Side-chain changes in a minibinder against a DNA-binding protein

The target was a DNA-binding protein, or possibly one domain of it. Its site was mostly helical, with an aliphatic patch and an aromatic patch bordered by charged residues.

Target sequence: MNKKPTYEQLMTLIAEAAIDFQQAEILRNSLKRELSAMYATYFQAHGRPGNGERTRFDFEDPAYRGVVEFTQGAYSRWFDQRALTTRLKRKLRNLVERLERAQ

Starting binder, 70 residues in three helices: MSARERREREAAALYEALHRAAVELLGNGGPRGSPRVQRAGRNLLSIVRAALDAPDDDSTPQDIIDEVFQ

The predicted pose of the binder on its target:
């Protein structure tokens, strides 16, 4: 049975989704800082390909294999958290739009 | 403190304000429709709308690396 939620029920869902989104953003930003620090650590120790000129980061480029391997865990955690944060933002947006249509 | 660090502190303060507004709405079990609950709801929606309008983080590894070496 599909029932139309009340304004208070929608506001409760919005509050819960907002907290979830906020917590996801905070963690995403923390994981990005960790990844950034690992890039800095690696490149300070090994140099950047071409001293940072005329090349771009590429997961498939052998010149970047070392940093890709060094950062694999931090990248994956950040990437997955970013995807989750995007999904939670979309959920929150959908709830707000639902509230605005019911008014 | 650097400009980047200041922006991060301001972002953290906004996230705390969102959390407090959401907790006030959820944690205040007072009568529905009270002026206090209504105000908390309006505050939450205002903060949520601002958060939804903020740009997504579409950084690439190259963007992150560029920022390290700026």
């Amino acid at each position: 049975m599909n029932k139309k939620p009340t304004y208070e029920q929608l506001m409760t869902l919005i509050a819960e989704a907002a907290i979830d989104f906020q917590q996801a953003e905070i963690l995403r930003n923390s994981l990005k800082r960790e990844l950034s620090a690992m890039y800095a650590t690696y490149f300070q120790a090994h140099g950047r390909p071409g001293n940072g000129e005329r090349t771009r980061f590429d997961f498939e480029d052998p010149a970047y294999r070392g940093v890709v391997e060094f950062t694999q865990g931090a990248y994956s955690r950040w990437f997955d958290q970013r995807a989750l944060t995007t999904r939670l933002k979309r959920k929150l947006r959908n709830l707000v739009e639902r509230l605005e249509r019911a008014q | 403190m650097s400009a980047r660090e200041r922006r991060e502190r301001e972002a953290a303060a906004l996230y705390e304000a969102l959390h407090r507004a959401a907790v006030e709405l959820l944690g205040n079990g007072g009568p529905r429709g009270s002026p206090r609950v209504q105000r908390a709801g309006r505050n939450l929606l205002s903060i949520v709308r601002a958060a939804l309008d903020a740009p997504d983080d579409d950084s690439t590894p190259q963007d992150i690396i560029d920022e390290v070496f700026q």

All structures and binding outcomes here were computational estimates, and none was measured. Binder helices 1 and 2 covered the aliphatic patch, including target Met11, Ala15, Ile19 and Leu92, while helix 3 lay against target Tyr39, Phe43 and Phe57. Each trial was made on the baseline, the best design up to that point.

Trial 1 changed binder valine 68 to glutamate in helix 3, where the valine rested on target Ser36 and Ala40. The variant scored level with the baseline and was not kept. Glu68 retained both contacts and hydrogen-bonded to Ser36, a gain perhaps offset by the cost of partly burying a charge.

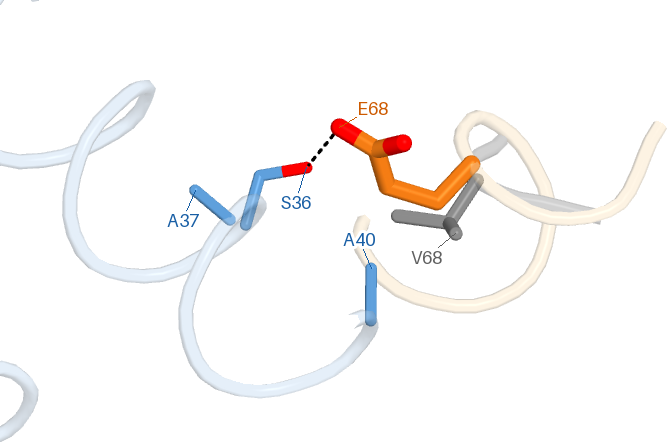
Valine 68 to glutamate near target Ser36, Ala37 and Ala40, with the old side chain gray, the new one orange and target residues blue. Throughout, dashed lines are the polar contacts of just the one model drawn; the text counts only contacts that most of the models share.

Trial 2 combined alanine 22 to valine in helix 1 with isoleucine 64 to histidine in helix 3. The alanine touched target Ala15 and Ile19, and the isoleucine sat among target Lys32, Ser36, Tyr39 and Trp78. The pair scored far below the baseline. His64 gained target Leu35 but lost Ser36 and Trp78. Val22 kept its partners, but nearby binder Leu26 lost target Thr12 and Ala15. Either a polar ring in a hydrophobic pocket or crowding along helix 1 could have been responsible.

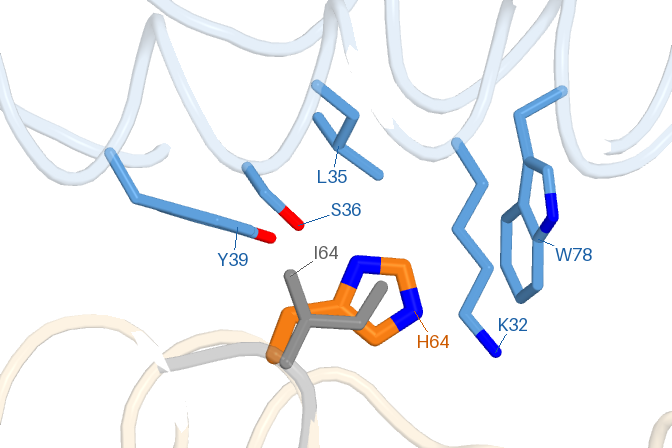
Isoleucine 64 to histidine among target Lys32, Leu35, Ser36, Tyr39 and Trp78.

Trial 3 changed alanine 3 to glutamate and tyrosine 15 to glutamine, both in helix 1. The alanine had no lasting target contact, and the tyrosine lay on target Gln22 and Ile26. This design scored above the baseline and replaced it. Glu3 stayed free, Gln15 met target Glu25, and binder His19 gained a hydrogen bond to target Gln22. Removing the ring may have let the helix settle, although neither mutation was tested alone.

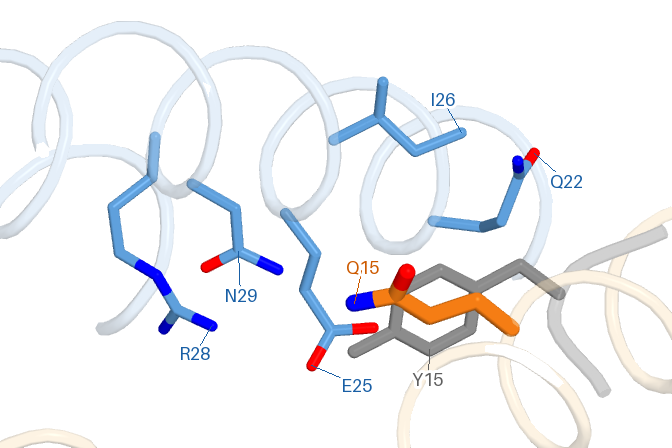
Tyrosine 15 to glutamine near target Gln22, Glu25 and Ile26.

Trial 4 changed glycine 29 to lysine, at a binder loop position with no persistent target contact. It scored above the baseline and was carried forward with Glu3 and Gln15. The lysine found no steady partner either, so the contacts did not explain the gain.

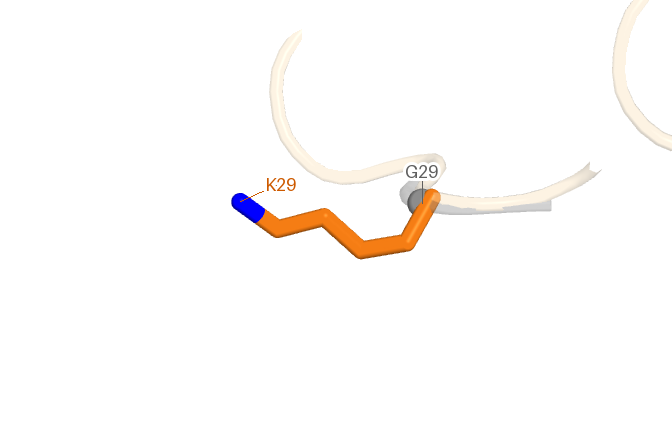
Glycine 29 to lysine, with no target residue near enough to draw.

In trial 5, helix 1 received glutamine 15 to threonine and valine 23 to leucine. The glutamine lay against target Glu25, while the valine only grazed target Ile19. The result scored below the baseline. Thr15 hydrogen-bonded to Glu25 and touched target Gln22 and Ile26, and Leu23 settled on Ile19, but binder Leu18 lost Gln22. Either mutation may have disturbed the seating of the helix.

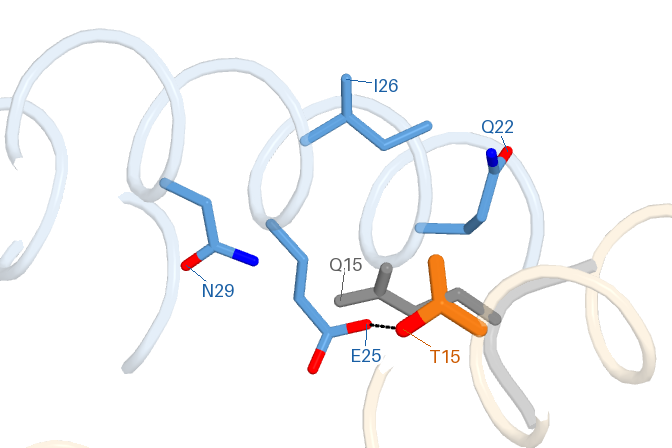
Glutamine 15 to threonine near target Gln22, Glu25, Ile26 and Asn29.

Trial 6 paired alanine 22 to leucine with leucine 45 to tyrosine. The alanine faced target Ala15 and Ile19, and the leucine, in helix 2, touched target Met11 and Leu99. Together they scored far below the baseline. Tyr45 lost Met11 and hydrogen-bonded to target Glu100. Leu22 traded Ile19 for target Thr12, binder Gln15 lost target Glu25, and binder Leu18 lost target Phe21 and Gln22. These losses suggested that bulk at position 22 had displaced helix 1, though this trial could not separate the mutations.

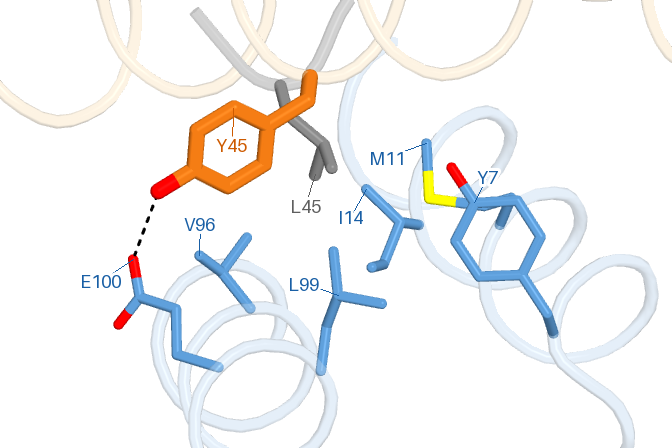
Leucine 45 to tyrosine near target Met11, Ile14, Leu99 and Glu100.

Trial 7 changed proline 61 to valine early in helix 3, where the proline nestled against target Phe57, Phe59 and Tyr75. It scored about the same as the baseline, which stood. Val61 exchanged Phe59 for target Tyr39, so another compact hydrophobic group seemed to suit these rings equally well.

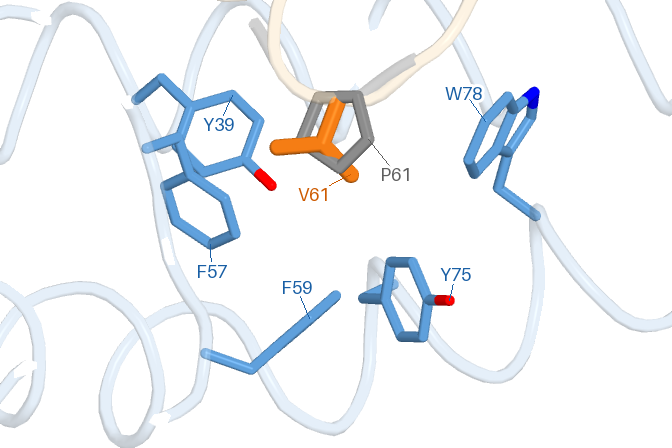
Proline 61 to valine among target Tyr39, Phe57, Phe59 and Tyr75.

Trial 8 changed glutamine 15 to leucine, beside target Glu25, and glutamate 24 to aspartate, at a helix 1 position without a steady partner. Scoring on a par with the baseline, the pair was set aside. Leu15 touched target Gln22 and Glu25, Asp24 stayed free, and binder Arg32 lost its salt bridge to target Glu8. A polar group at position 15 appeared dispensable.

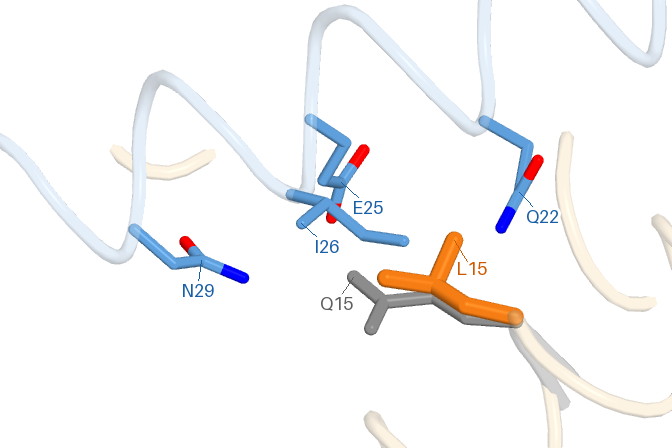
Glutamine 15 to leucine near target Gln22, Glu25, Ile26 and Asn29.

Trial 9 combined alanine 22 to leucine with arginine 32 to alanine. The alanine sat on target Ala15 and Ile19, and the loop arginine formed a salt bridge with target Glu8. This variant scored far below the baseline. Ala32 touched target Tyr7, and the bridge was gone. Leu22 again moved to target Thr12 and Ala15, and binder Gln15 and Leu18 lost the same contacts as in trial 6. The repetition pointed to a lack of room at position 22, though losing the arginine may have contributed.

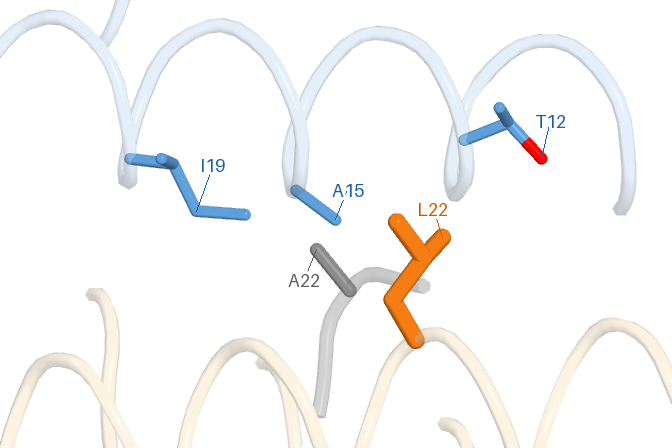
Alanine 22 to leucine near target Thr12, Ala15 and Ile19, with the old binder overlaid on the new pose.

Trial 10 changed alanine 54 to glycine in the loop after helix 2, where the backbone hydrogen-bonded to target Lys89. The design scored even with the baseline and was not adopted. The bond survived, as expected of one that needs no side chain. Binder Asp57 gained packing against target Arg28, Lys32 and Arg82, while binder Leu18 lost target Phe21.

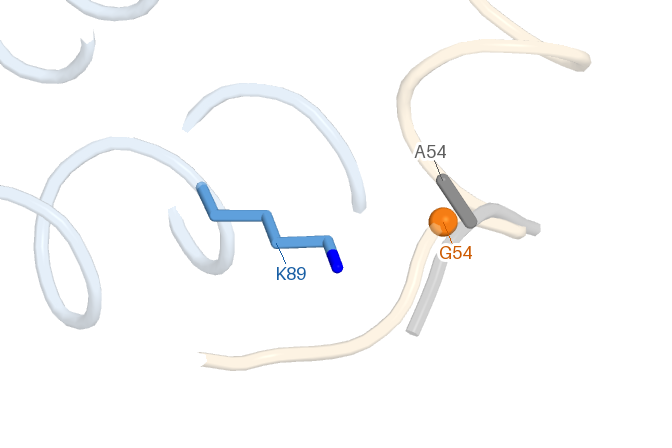
Alanine 54 to glycine beside target Lys89.

Trial 11 changed glutamine 15 to histidine and phenylalanine 69 to leucine. The glutamine touched target Glu25, and the phenylalanine, late in helix 3, lay on target Phe43 and Arg48. The combination scored below the baseline. His15 added contact with target Gln22 and a hydrogen bond to Glu25, while Leu69 kept both partners and made a backbone hydrogen bond to Arg48. However, binder Leu18 lost target Phe21, and binder Pro61 lost target Phe59. Poorer aromatic packing may have outweighed the new bonds, with either mutation a possible cause.

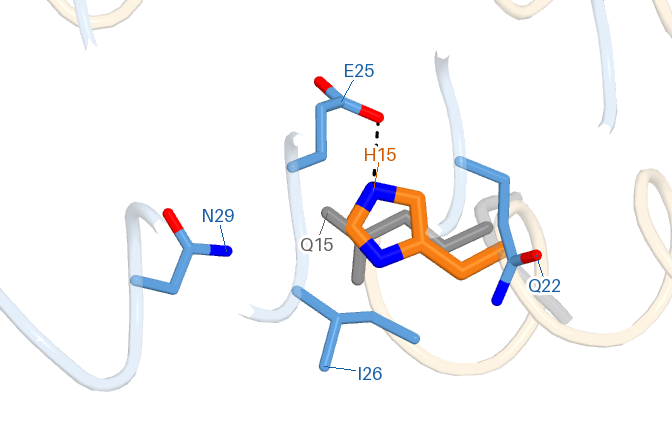
Glutamine 15 to histidine near target Gln22, Glu25, Ile26 and Asn29.

Trial 12 made leucine 45 to tyrosine alone, at the contact with target Met11 and Leu99. It scored level with the baseline, which was retained. Tyr45 kept Leu99 and replaced Met11 with packing and a hydrogen bond at target Glu100, apparently an even trade. Binder Arg32 also lost its salt bridge without evident cost. Both observations made Leu22 the likelier cause of the large drops in trials 6 and 9.

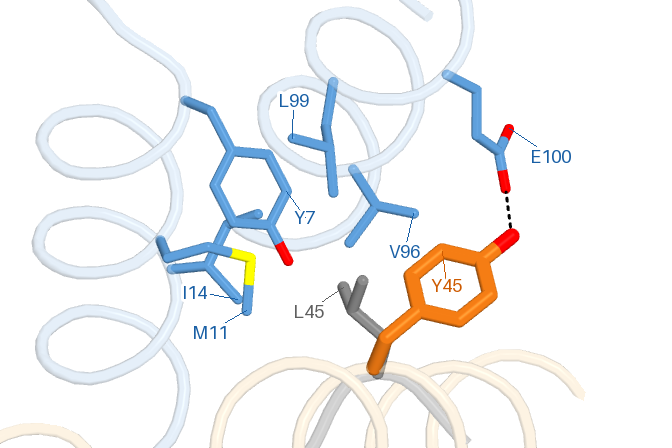
Leucine 45 to tyrosine near target Met11, Val96, Leu99 and Glu100.

Trial 13 joined proline 61 to valine with glutamine 62 to serine. The proline touched target Phe57, Phe59 and Tyr75, while the glutamine lay along target Arg56 and Phe57 and hydrogen-bonded to the Phe57 backbone. The pair scored much like the baseline and was not kept. Val61 again swapped Phe59 for target Tyr39, and Ser62 lost the packing but preserved the bond, which may have been the more useful interaction. A new salt bridge from binder Asp66 to target Arg48 could also have compensated.

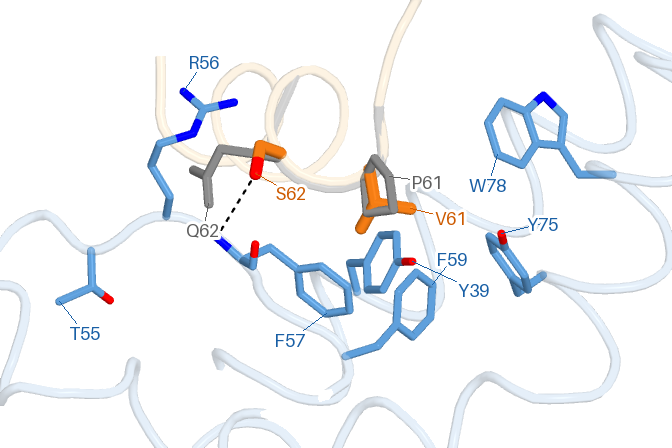
Proline 61 to valine and glutamine 62 to serine near target Tyr39, Arg56, Phe57, Phe59 and Tyr75.

Trial 14 changed aspartate 58 to glutamine, at a loop position that only brushed target Arg82. It scored neither clearly above nor below the baseline, which stayed. Gln58 was just as peripheral, so the charge had probably contributed little.

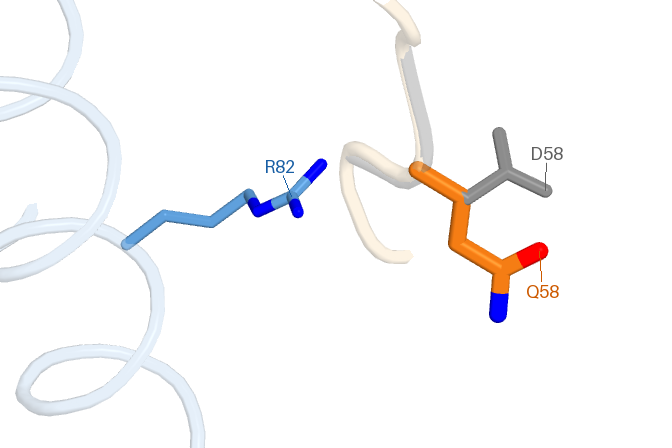
Aspartate 58 to glutamine beside target Arg82.

Trial 15 changed proline 61 to isoleucine, against target Phe57, Phe59 and Tyr75. The variant scored alongside the baseline and did not replace it. Ile61 kept those rings and reached target Tyr39, but binder Gln62 lost its packing on Phe57 and binder Val68 lost target Ser36. The larger side chain seemed only to redistribute contact along helix 3.

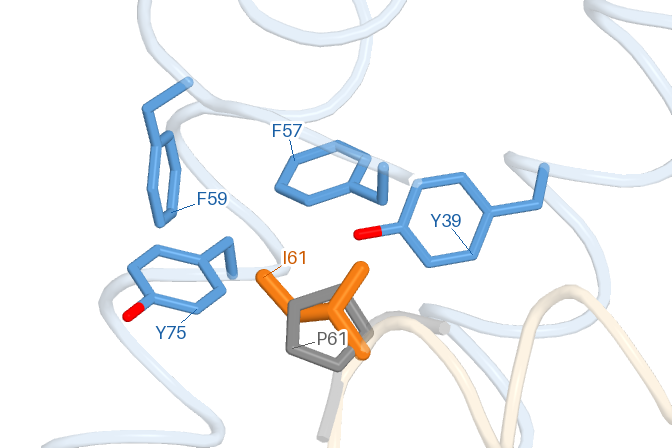
Proline 61 to isoleucine among target Tyr39, Phe57, Phe59 and Tyr75.

Trial 16 combined arginine 9 to isoleucine with serine 59 to aspartate. The helix 1 arginine had no regular target partner, while the loop serine hydrogen-bonded to target Lys32 and, through its backbone, to target Arg82. The design scored about equal to the baseline and was not taken up. Ile9 stayed free, and Asp59 kept the backbone bond while forming a salt bridge with Lys32. The charge pair may have offered little over the hydrogen bond once the cost of shedding water was paid.

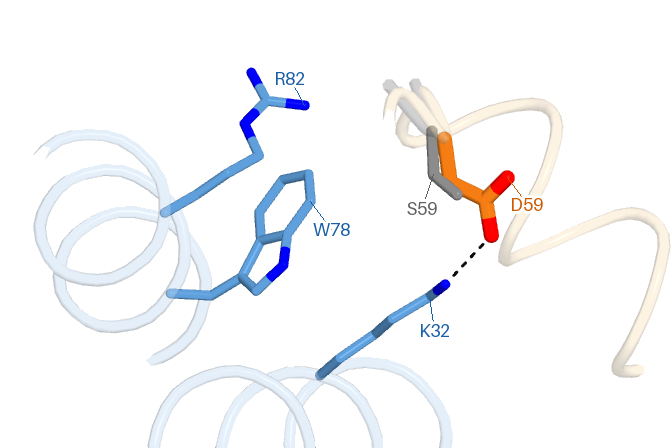
Serine 59 to aspartate near target Lys32, Trp78 and Arg82.

The best design came from trial 4 and carried alanine 3 to glutamate, tyrosine 15 to glutamine and glycine 29 to lysine. It scored far above the start, and its interface was predicted with confidence.

Final sequence: MSERERREREAAALQEALHRAAVELLGNKGPRGSPRVQRAGRNLLSIVRAALDAPDDDSTPQDIIDEVFQ

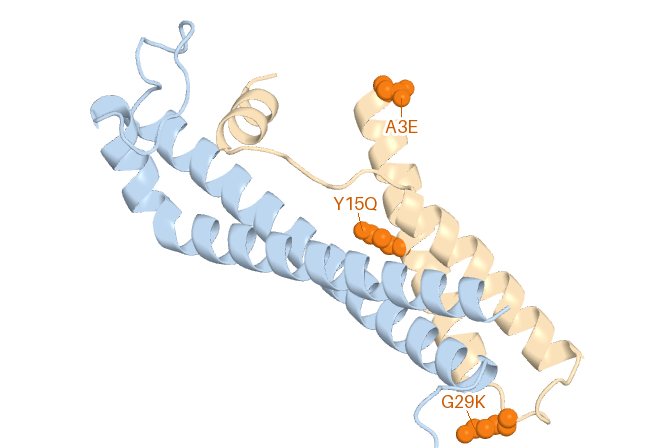
The final complex, with the target pale blue, the binder pale orange and side chains that differ from the start as orange spheres.

Overall, the predictions favored a binder that covered both patches with hydrophobic side chains. Binder Leu18, Ala22, Leu25, Leu26, Leu44, Leu45, Val48 and Leu52 carried the aliphatic side, and Pro61, Ile64, Ile65 and Phe69 the aromatic side. Around them, binder Arg32, Arg49, Asp56 and Asp57 paired with target Glu8, Glu100, Lys89 and Lys32, respectively. Many of these positions were never varied, so their roles rested on modelled contacts alone.

The clearest predicted preferences were for a small residue at binder position 22 and for lysine over glycine at 29. Glutamine or leucine at 15, isoleucine at 64 and phenylalanine at 69 were supported only by paired mutations. Position 61 accepted proline, valine or isoleucine, 45 accepted tyrosine, and 68 accepted glutamate. The predictions argued against bulk at 22, more tentatively against histidine at 64, and against adding hydrogen bonds at the expense of the existing packing of helix 1.